# Substitutions in a nanobody designed against a DUF4440 domain-containing protein

The target was a DUF4440 domain-containing protein.

Target sequence: MNADEKAVADVLNQYEAALNASSTRAVMLLYADDGVFMPQHFQSSVGAEAIRSAYDIVFDAIQLTVKFAVQEIRQLSPDWVVARTNSAGSVKIHATGESKAEANQELFLFQKVAGTWKIARYAFSTTNPAAV

Starting nanobody, numbered sequentially along the chain: EVQLQASGGGLVQAGGSLRLSCAASRSSFKFFNQGWYRQAPGKQRELVASITTGGITNYPDSVKGRFAISRDNAENTVYLQMNSLKPEDTAVYYCNTRLINDVEFWGQGTQVTVSS

Here is the predicted structure of the unmutated complex.
């Protein structure tokens, strides 16, 4: 990996830590101001205010314990990097204390903004089998 | 914690209407998908209406054209308008909200009884 791809890998590590800490503040430091969060089955959250609100709601409802495995990091241009990951772990529901297994595949598009790599687009979909 | 309170059930004559509501406390519906389910005695719980964050609705054929789901994000409330009610609509009705990663929350049921 080149220096920019290594920097993006560090942002991915910080994102994992932010999720596991339930820290919306930490997540928002990693998103570009005009970033887009594209969760499976839901409309996109566009821009900082919508993204912050979405993560606040998620962290209020659940505790994530997840590990990301980088499958691919490829620089596309001086200011653009794509990353593909798998994740696995558990979701604990605050209201019930119940935990369930979680597994996803993720696509990240990173943009270099004022010398710092930021999440410009993030989408995920489950790798769990479909419910019968 | 997300807490859901369903209300509006009761006894109604066939052909009549009821409006169920489900209010959330301590959370915004803005980022959740919502649904109404029903369960009659001895039957499995079944979906009767769903609405996405983008306002896309879905209904099974058994209620399509008679039931309408709607959402008021300002009041954190989802509604089920039930028209042209039939005795076979008699069931306990539950509201459900779904967050990402298939995390679901269920409200207490409300009884709907449709007399012939």
């Amino acid at each position: 990996m080149n220096a920019d791809e290594k920097a993006v890998a560090d942002v991915l590590n910080q994102y994992e830590a932010a999720l596991n800490a339930s820290s919306t503040r930490a997540v928002m430091l990693l998103y570009a101001d005009d970033g887009v969060f594209m969760p499976q089955h839901f409309q996109s959250s566009v821009g900082a205010e919508a993204i912050r609100s979405a993560y606040d709601i998620v962290f209020d409802a659940i505790q994530l314990t997840v590990k990301f495995a980088v499958q691919e990091i490829r620089q596309l241009s001086p200011d653009w990097v794509v990353a593909r990951t798998n994740s696995a772990g558990s979701v604990k529901i605050h209201a019930t204390g119940e935990s369930k297994a979680e597994a996803n595949q993720e696509l990240f598009l990173f943009q270099k903004v004022a010398g710092t790599w930021k999440i410009a687009r993030y989408a995920f979909s489950t790798t769990n089998p479909a419910a019968v | 914690e997300v807490q859901l309170q369903a209300s509006g059930g009761g006894l109604v004559q066939a052909g009549g209407s009821l409006r169920l509501s489900c209010a959330a406390s301590r959370s915004s519906f803005k980022f959740f998908n919502q649904g109404w389910y029903r369960q009659a005695p001895g039957k499995q719980r079944e979906l009767v209406a769903s609405i996405t964050t983008g306002g896309i609705t879905n209904y099974p054929d058994s209620v399509k054209g008679r039931f309408a789901i709607s959402r008021d994000n300002a009041e954190n409330t989802v509604y089920l308008q039930m028209n042209s009610l039939k005795p076979e609509d008699t069931a306990v009705y539950y509201c459900n909200t779904r967050l990402i990663n298939d995390v679901e929350f269920w409200g207490q049921g409300t009884q709907v009884t449709v007399s012939s």

All structures and binding changes were computed predictions rather than measurements.

## Ser28Tyr

Ser28Tyr lowered the binder's predicted affinity relative to the starting design. Ser28, in CDR1, had no persistent contact with the target, and the tyrosine variant could not be placed reliably, so the contacts did not explain the loss. The starting design remained the parent sequence, meaning the best design so far and the basis for the next.

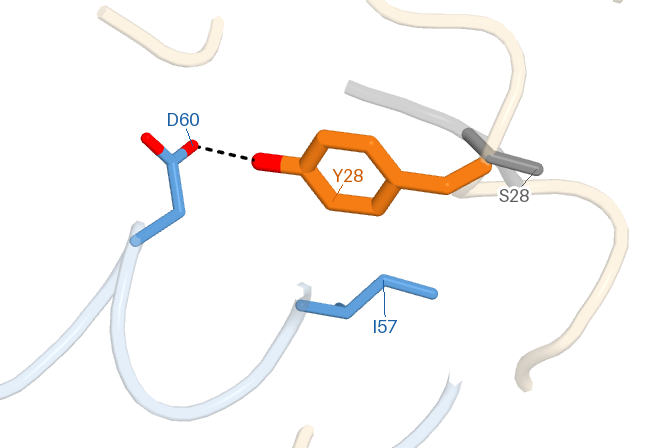
Ser28Tyr near target Ile57 and Asp60, with the old side chain in gray, the new one in orange and target residues in blue. In every panel, a dashed line is a polar contact in that particular model; a bond that most other predictions lack is treated as absent in the text.

## Asn33Tyr

Introducing Asn33Tyr into the binder reduced its predicted affinity. In the parent sequence, this CDR1 asparagine formed a hydrogen bond to the backbone of target His41 and rested against target Phe42. The tyrosine's contacts were uncertain, but a bulky ring may have been unable to reproduce the close polar contact of a compact amide. Asn33 was retained.

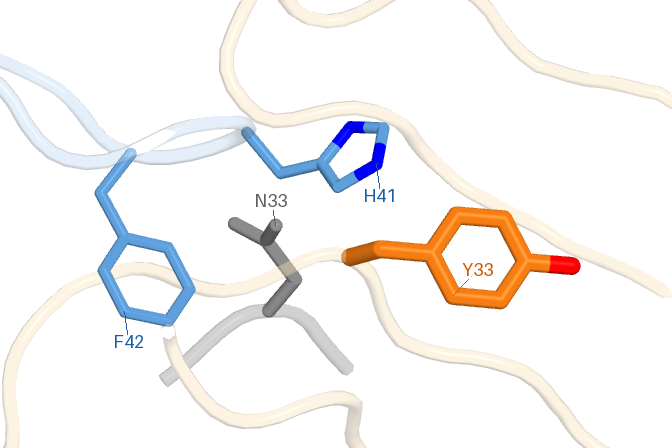
Asn33Tyr beside target His41 and Phe42.

## Arg98Leu

The predicted interaction with the target was essentially unaffected by Arg98Leu. Arg98, in CDR3, only grazed target Phe42, and the model gave no dependable position for the leucine. The tolerance suggested that the positive charge contributed little here. The substitution was not carried forward.

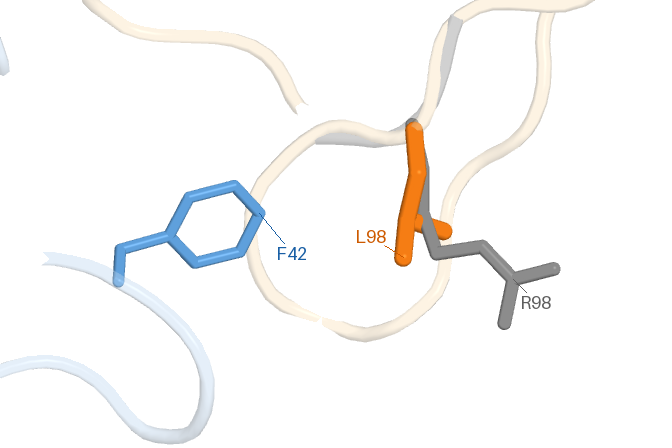
Arg98Leu shown with target Phe42.

## Thr53Leu

Modeling suggested that Thr53Leu loosened binding compared with the parent sequence. Thr53, in CDR2, was hydrogen-bonded to the backbone of target Gln43. The variant's binding geometry was unresolved, but a leucine side chain cannot form hydrogen bonds, and the loss of a polar partner for that backbone was a plausible cause. The parent sequence was kept.

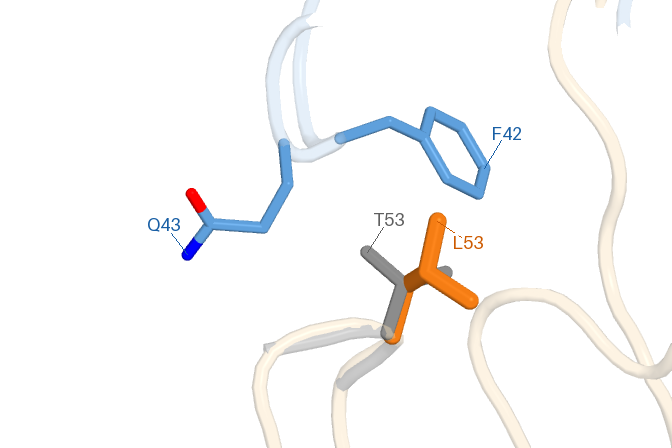
Thr53Leu, superposed on the earlier design's pose, with target Phe42 and Gln43.

## Asn33Gly

The result of Asn33Gly was poorer predicted binding. The substitution removed the CDR1 side chain at the point where the binder met target Phe42 and the His41 backbone, and no new contacts could be assigned. Because glycine and tyrosine were both unfavorable, the position appeared to depend on the particular size and polarity of asparagine, which was again retained.

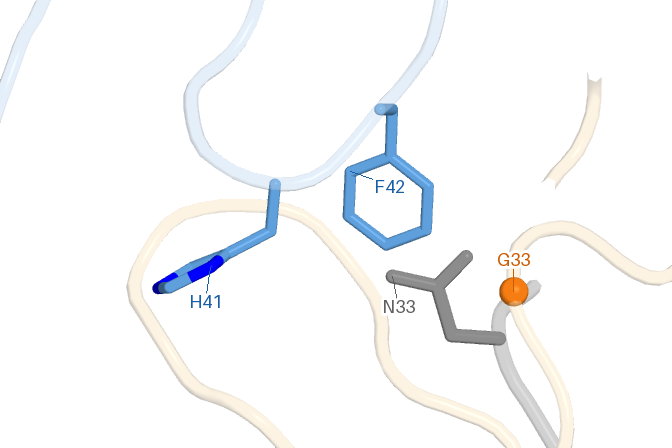
Asn33Gly beside target His41 and Phe42.

## Phe105Lys

With Phe105Lys in place, the binder was predicted to underperform the parent sequence. Phe105, in CDR3, made only glancing contact with target Ala61, Ile93 and Ala95, and the lysine's placement was uncertain. Such light contacts did not fully explain the loss. A charge may have suited these nonpolar neighbors poorly, or the ring may have supported the binder's own loop. Phe105 was kept.

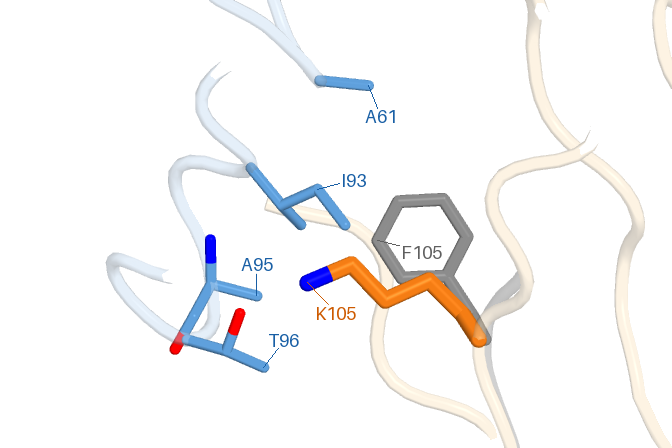
Phe105Lys, superposed on the earlier design's pose, with target Ala61, Ile93, Ala95 and Thr96.

## Ile100Pro

Relative to the parent sequence, Ile100Pro lowered the computed affinity. Binder Ile100, in CDR3, sat against a hydrophobic patch formed by target Pro39, Phe42 and Val58. No trustworthy arrangement emerged for the variant. Proline reaches less far than isoleucine and restricts the backbone, so it may have covered the patch less well or distorted the loop. The design was set aside.

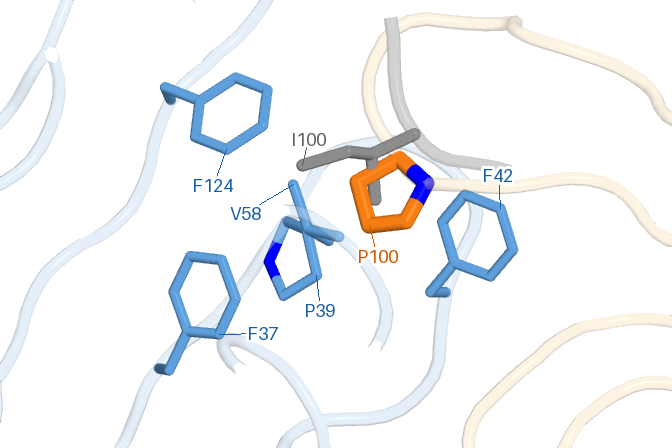
Ile100Pro among target Phe37, Pro39, Phe42, Val58 and Phe124.

## Asp102Glu

Introducing Asp102Glu left the predicted affinity about the same. Binder Asp102, in CDR3, used its backbone to form a hydrogen bond with target Lys100. The glutamate's contacts could not be established, but a main-chain bond would not necessarily be disturbed by a longer side chain of the same charge. The parent sequence was unchanged.

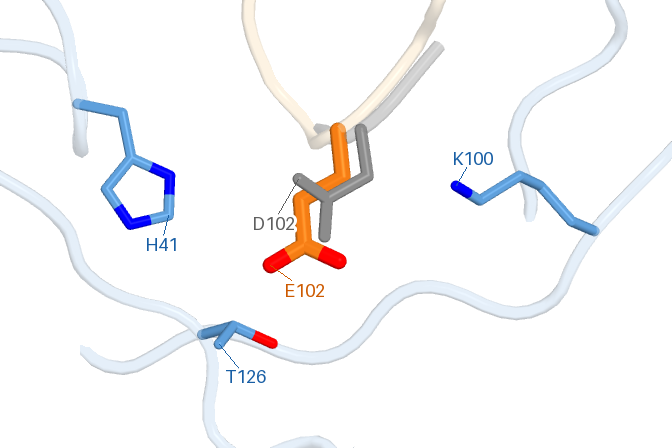
Asp102Glu with target His41, Lys100 and Thr126.

## Thr53Gln

The predicted interaction with the target benefited from Thr53Gln. Glutamine preserved the hydrogen bond from this CDR2 position to the backbone of target Gln43 and added contact with target Phe42. Together with the leucine result, this suggested that extra reach helped when the side chain also kept a polar group. This design became the parent sequence.

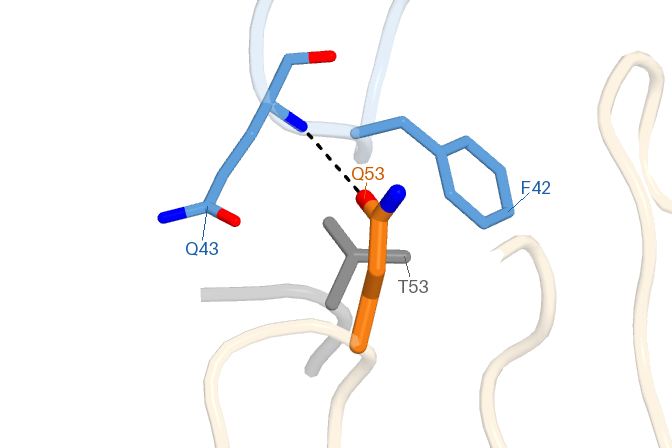
Thr53Gln beside target Phe42 and Gln43.

## Phe31Tyr

The modeled complex suggested that Phe31Tyr did not appreciably change binding. In the new parent sequence, Phe31 of CDR1 lay against target Ser53 and Ile57, on the face of a helix. Tyrosine kept those contacts and also reached target Ala54. The ring common to both residues probably supplied the useful packing, with the hydroxyl merely tolerated. The substitution was not adopted from this design.

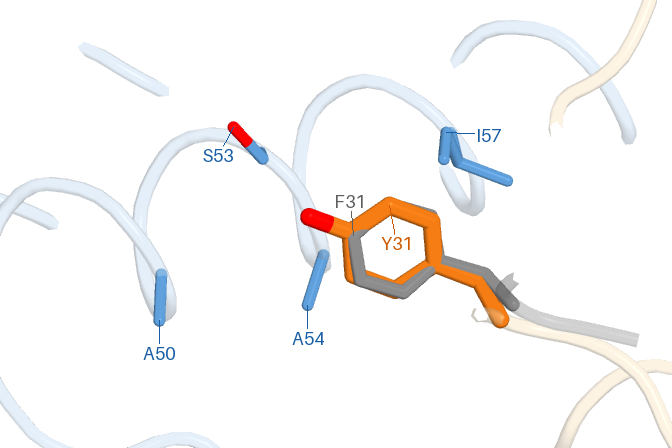
Phe31Tyr with target Ala50, Ser53, Ala54 and Ile57.

## Ile100Lys

The outcome of Ile100Lys was much poorer predicted binding. In the parent sequence, binder Ile100 was nestled among target Phe37, Pro39, Phe42, Val58 and Phe124. The lysine variant could not be positioned with confidence, but burying a charge among these nonpolar side chains would be expected to be costly. As with proline, the result pointed to a need for a well-fitting hydrophobic residue, and Ile100 was retained.

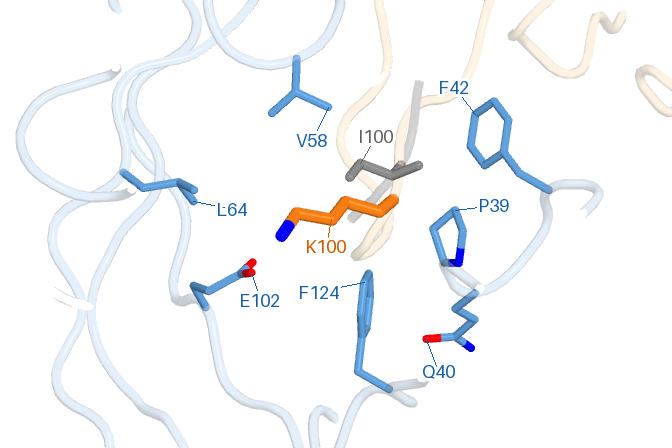
Ile100Lys with target residues including Pro39, Phe42, Val58 and Phe124.

## Asn33Pro

With Asn33Pro in place, predicted binding fell far below that of the parent sequence. In that parent's model, binder Asn33 contacted target Phe42, although the hydrogen bond to target His41 was not evident. The proline's contacts were undetermined. Like tyrosine and glycine, it removed the compact amide, and it may also have strained the CDR1 backbone. The design was discarded.

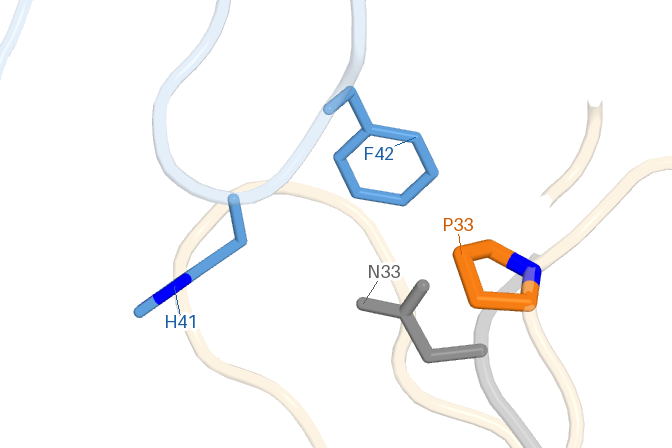
Asn33Pro beside target His41 and Phe42.

## Asn101Tyr

Asn101Tyr raised the predicted affinity relative to the parent sequence. Asn101, in CDR3, had engaged only target Glu102, through packing and a hydrogen bond. Tyrosine gave up that bond but still touched Glu102, and it extended to target Val58, Ile62, Leu64 and Phe124. Its backbone also formed a hydrogen bond with target Lys100.

The ring appeared to fill hydrophobic space that asparagine had left unused next to binder Ile100, which probably outweighed the lost polar contact. This design, carrying Gln53 and Tyr101, became the parent sequence.

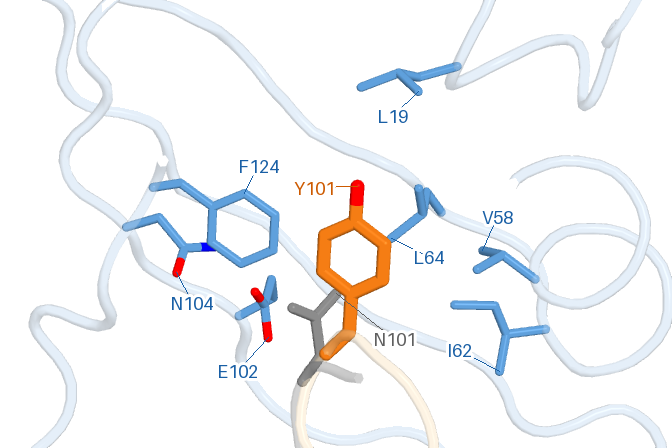
Asn101Tyr with target residues including Val58, Ile62, Leu64, Glu102 and Phe124.

## Phe31Trp, Arg98Met, Tyr101His and Asp102Tyr

Introducing Phe31Trp, Arg98Met, Tyr101His and Asp102Tyr together sharply lowered the predicted affinity. In the parent sequence, Phe31 of CDR1 contacted target Ser53 and Ile57. In CDR3, Arg98 and Asp102 only brushed target Phe42 and Lys100, respectively, whereas Tyr101 occupied the site lined by target Val58, Ile62, Leu64 and Phe124.

The variant yielded no reliable contacts. Placing a smaller, more polar histidine in that site was one possible cause, but no substitution was isolated, so the loss could not be assigned. None was carried forward.

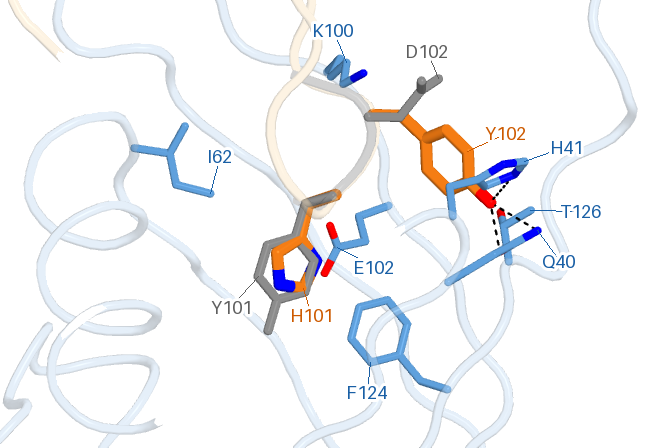
Tyr101His and Asp102Tyr with target residues including His41, Ile62, Lys100, Glu102 and Phe124.

## Phe29Leu, Phe31Tyr, Phe32Tyr and Asn58Lys

The modeled interaction benefited from the combination of Phe29Leu, Phe31Tyr, Phe32Tyr and Asn58Lys. Binder positions 29, in CDR1, and 58, in CDR2, had no persistent target contact before or after. The CDR1 tyrosines reproduced the contacts of the phenylalanines, Tyr31 with target Ser53 and Ile57, and Tyr32 with target Ile57.

Elsewhere, the binder's framework residue Glu1 gained a hydrogen bond from its backbone to target Asp60, contact with target Ala61 and a hydrogen bond to the backbone of target Ala95. Binder Arg26 lost its salt bridge with target Asp60. These shifts suggested that the binder had settled somewhat differently, but no single substitution could be credited. All four entered the parent sequence.

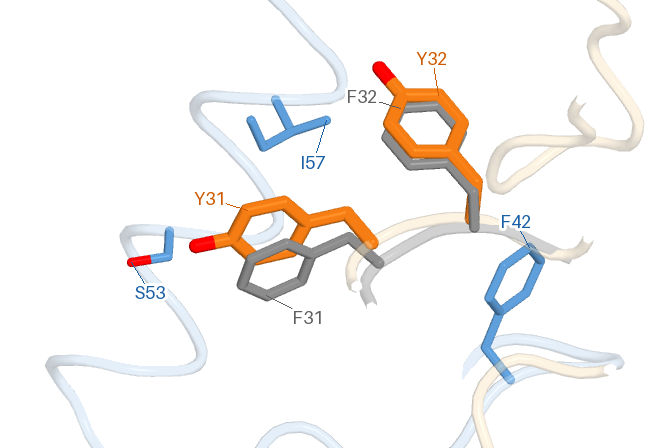
Phe31Tyr and Phe32Tyr with target Phe42, Ser53 and Ile57.

## Tyr32Phe

The modeled complex suggested that the reversion Tyr32Phe left binding about level with the parent sequence. Either ring at this CDR1 position lay against target Ile57. The hydroxyl therefore appeared dispensable and was unlikely to account for the preceding gain. Tyr32 stayed in the parent sequence.

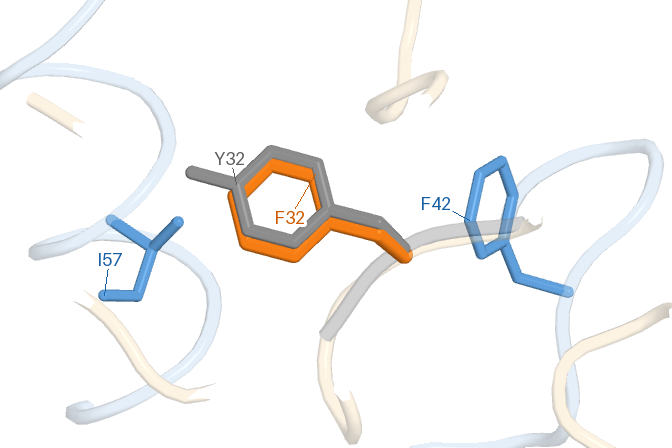
Tyr32Phe with target Phe42 and Ile57.

## Arg98Lys

For Arg98Lys, predicted binding was essentially unaffected. Lysine, like arginine, made only marginal contact with target Phe42. Since uncharged leucine had also been tolerated, this CDR3 side chain appeared to contribute little to the interface. Arg98 was retained.

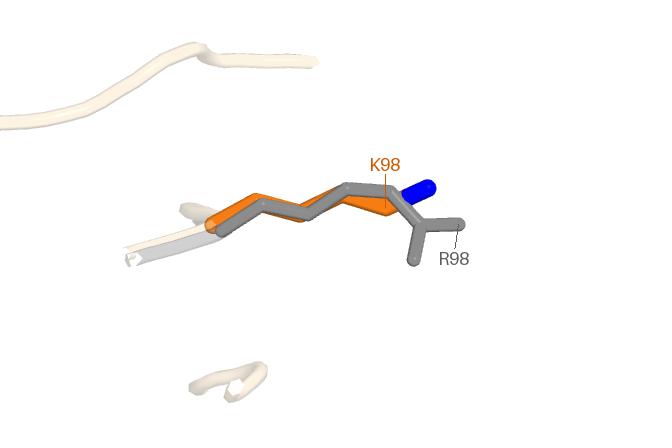
Arg98Lys, with no target residue close enough to be drawn.

## The combined substitutions

The best design carried Phe29Leu, Phe31Tyr, Phe32Tyr, Thr53Gln, Asn58Lys and Asn101Tyr. Its predicted binding was far better than that of the starting design, and its interface was modeled with confidence.

Final sequence: EVQLQASGGGLVQAGGSLRLSCAASRSSLKYYNQGWYRQAPGKQRELVASITQGGITKYPDSVKGRFAISRDNAENTVYLQMNSLKPEDTAVYYCNTRLIYDVEFWGQGTQVTVSS

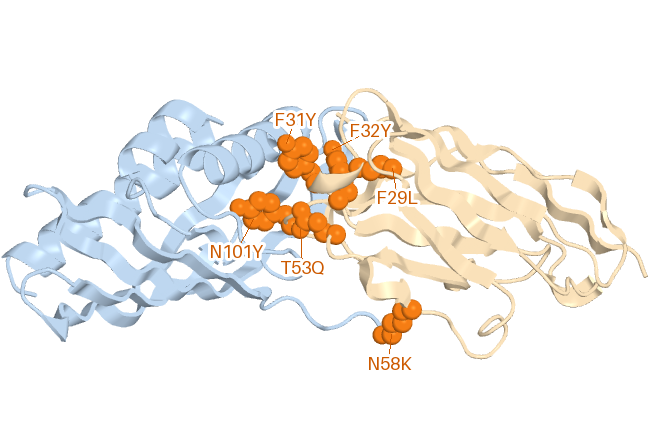
The whole final complex, with the target in pale blue, the binder in pale orange and the side chains that differ from the start as orange spheres.

## What the predictions favored

The predictions favored a binder whose CDR3 covered the target's hydrophobic surface. Binder Ile100 supplied a branched nonpolar side chain to target Phe37, Pro39, Phe42, Val58 and Phe124, while Tyr101 extended a large aromatic ring toward target Ile62 and Leu64. Around them, binder Leu99 met target Ile57, Val103 met target Ile62 and Ile93, and Phe105 met target Ala61.

Along the target loop from His41 to Gln43, the preference was for polar residues able to bond to the backbone while lying against Phe42: a compact asparagine at binder position 33 and a longer glutamine at 53. Against the target helix around Ile57, either phenylalanine or tyrosine served at binder positions 31 and 32. Binder position 98 tolerated leucine or lysine, and 102 tolerated glutamate, without predicted gain.

The predictions argued against lysine at binder positions 100 and 105, proline at 33 and 100, tyrosine or glycine at 33, leucine at 53 and tyrosine at 28. Among single substitutions, the largest predicted losses came from placing a charge in the hydrophobic site of Ile100 and from replacing Asn33 with proline.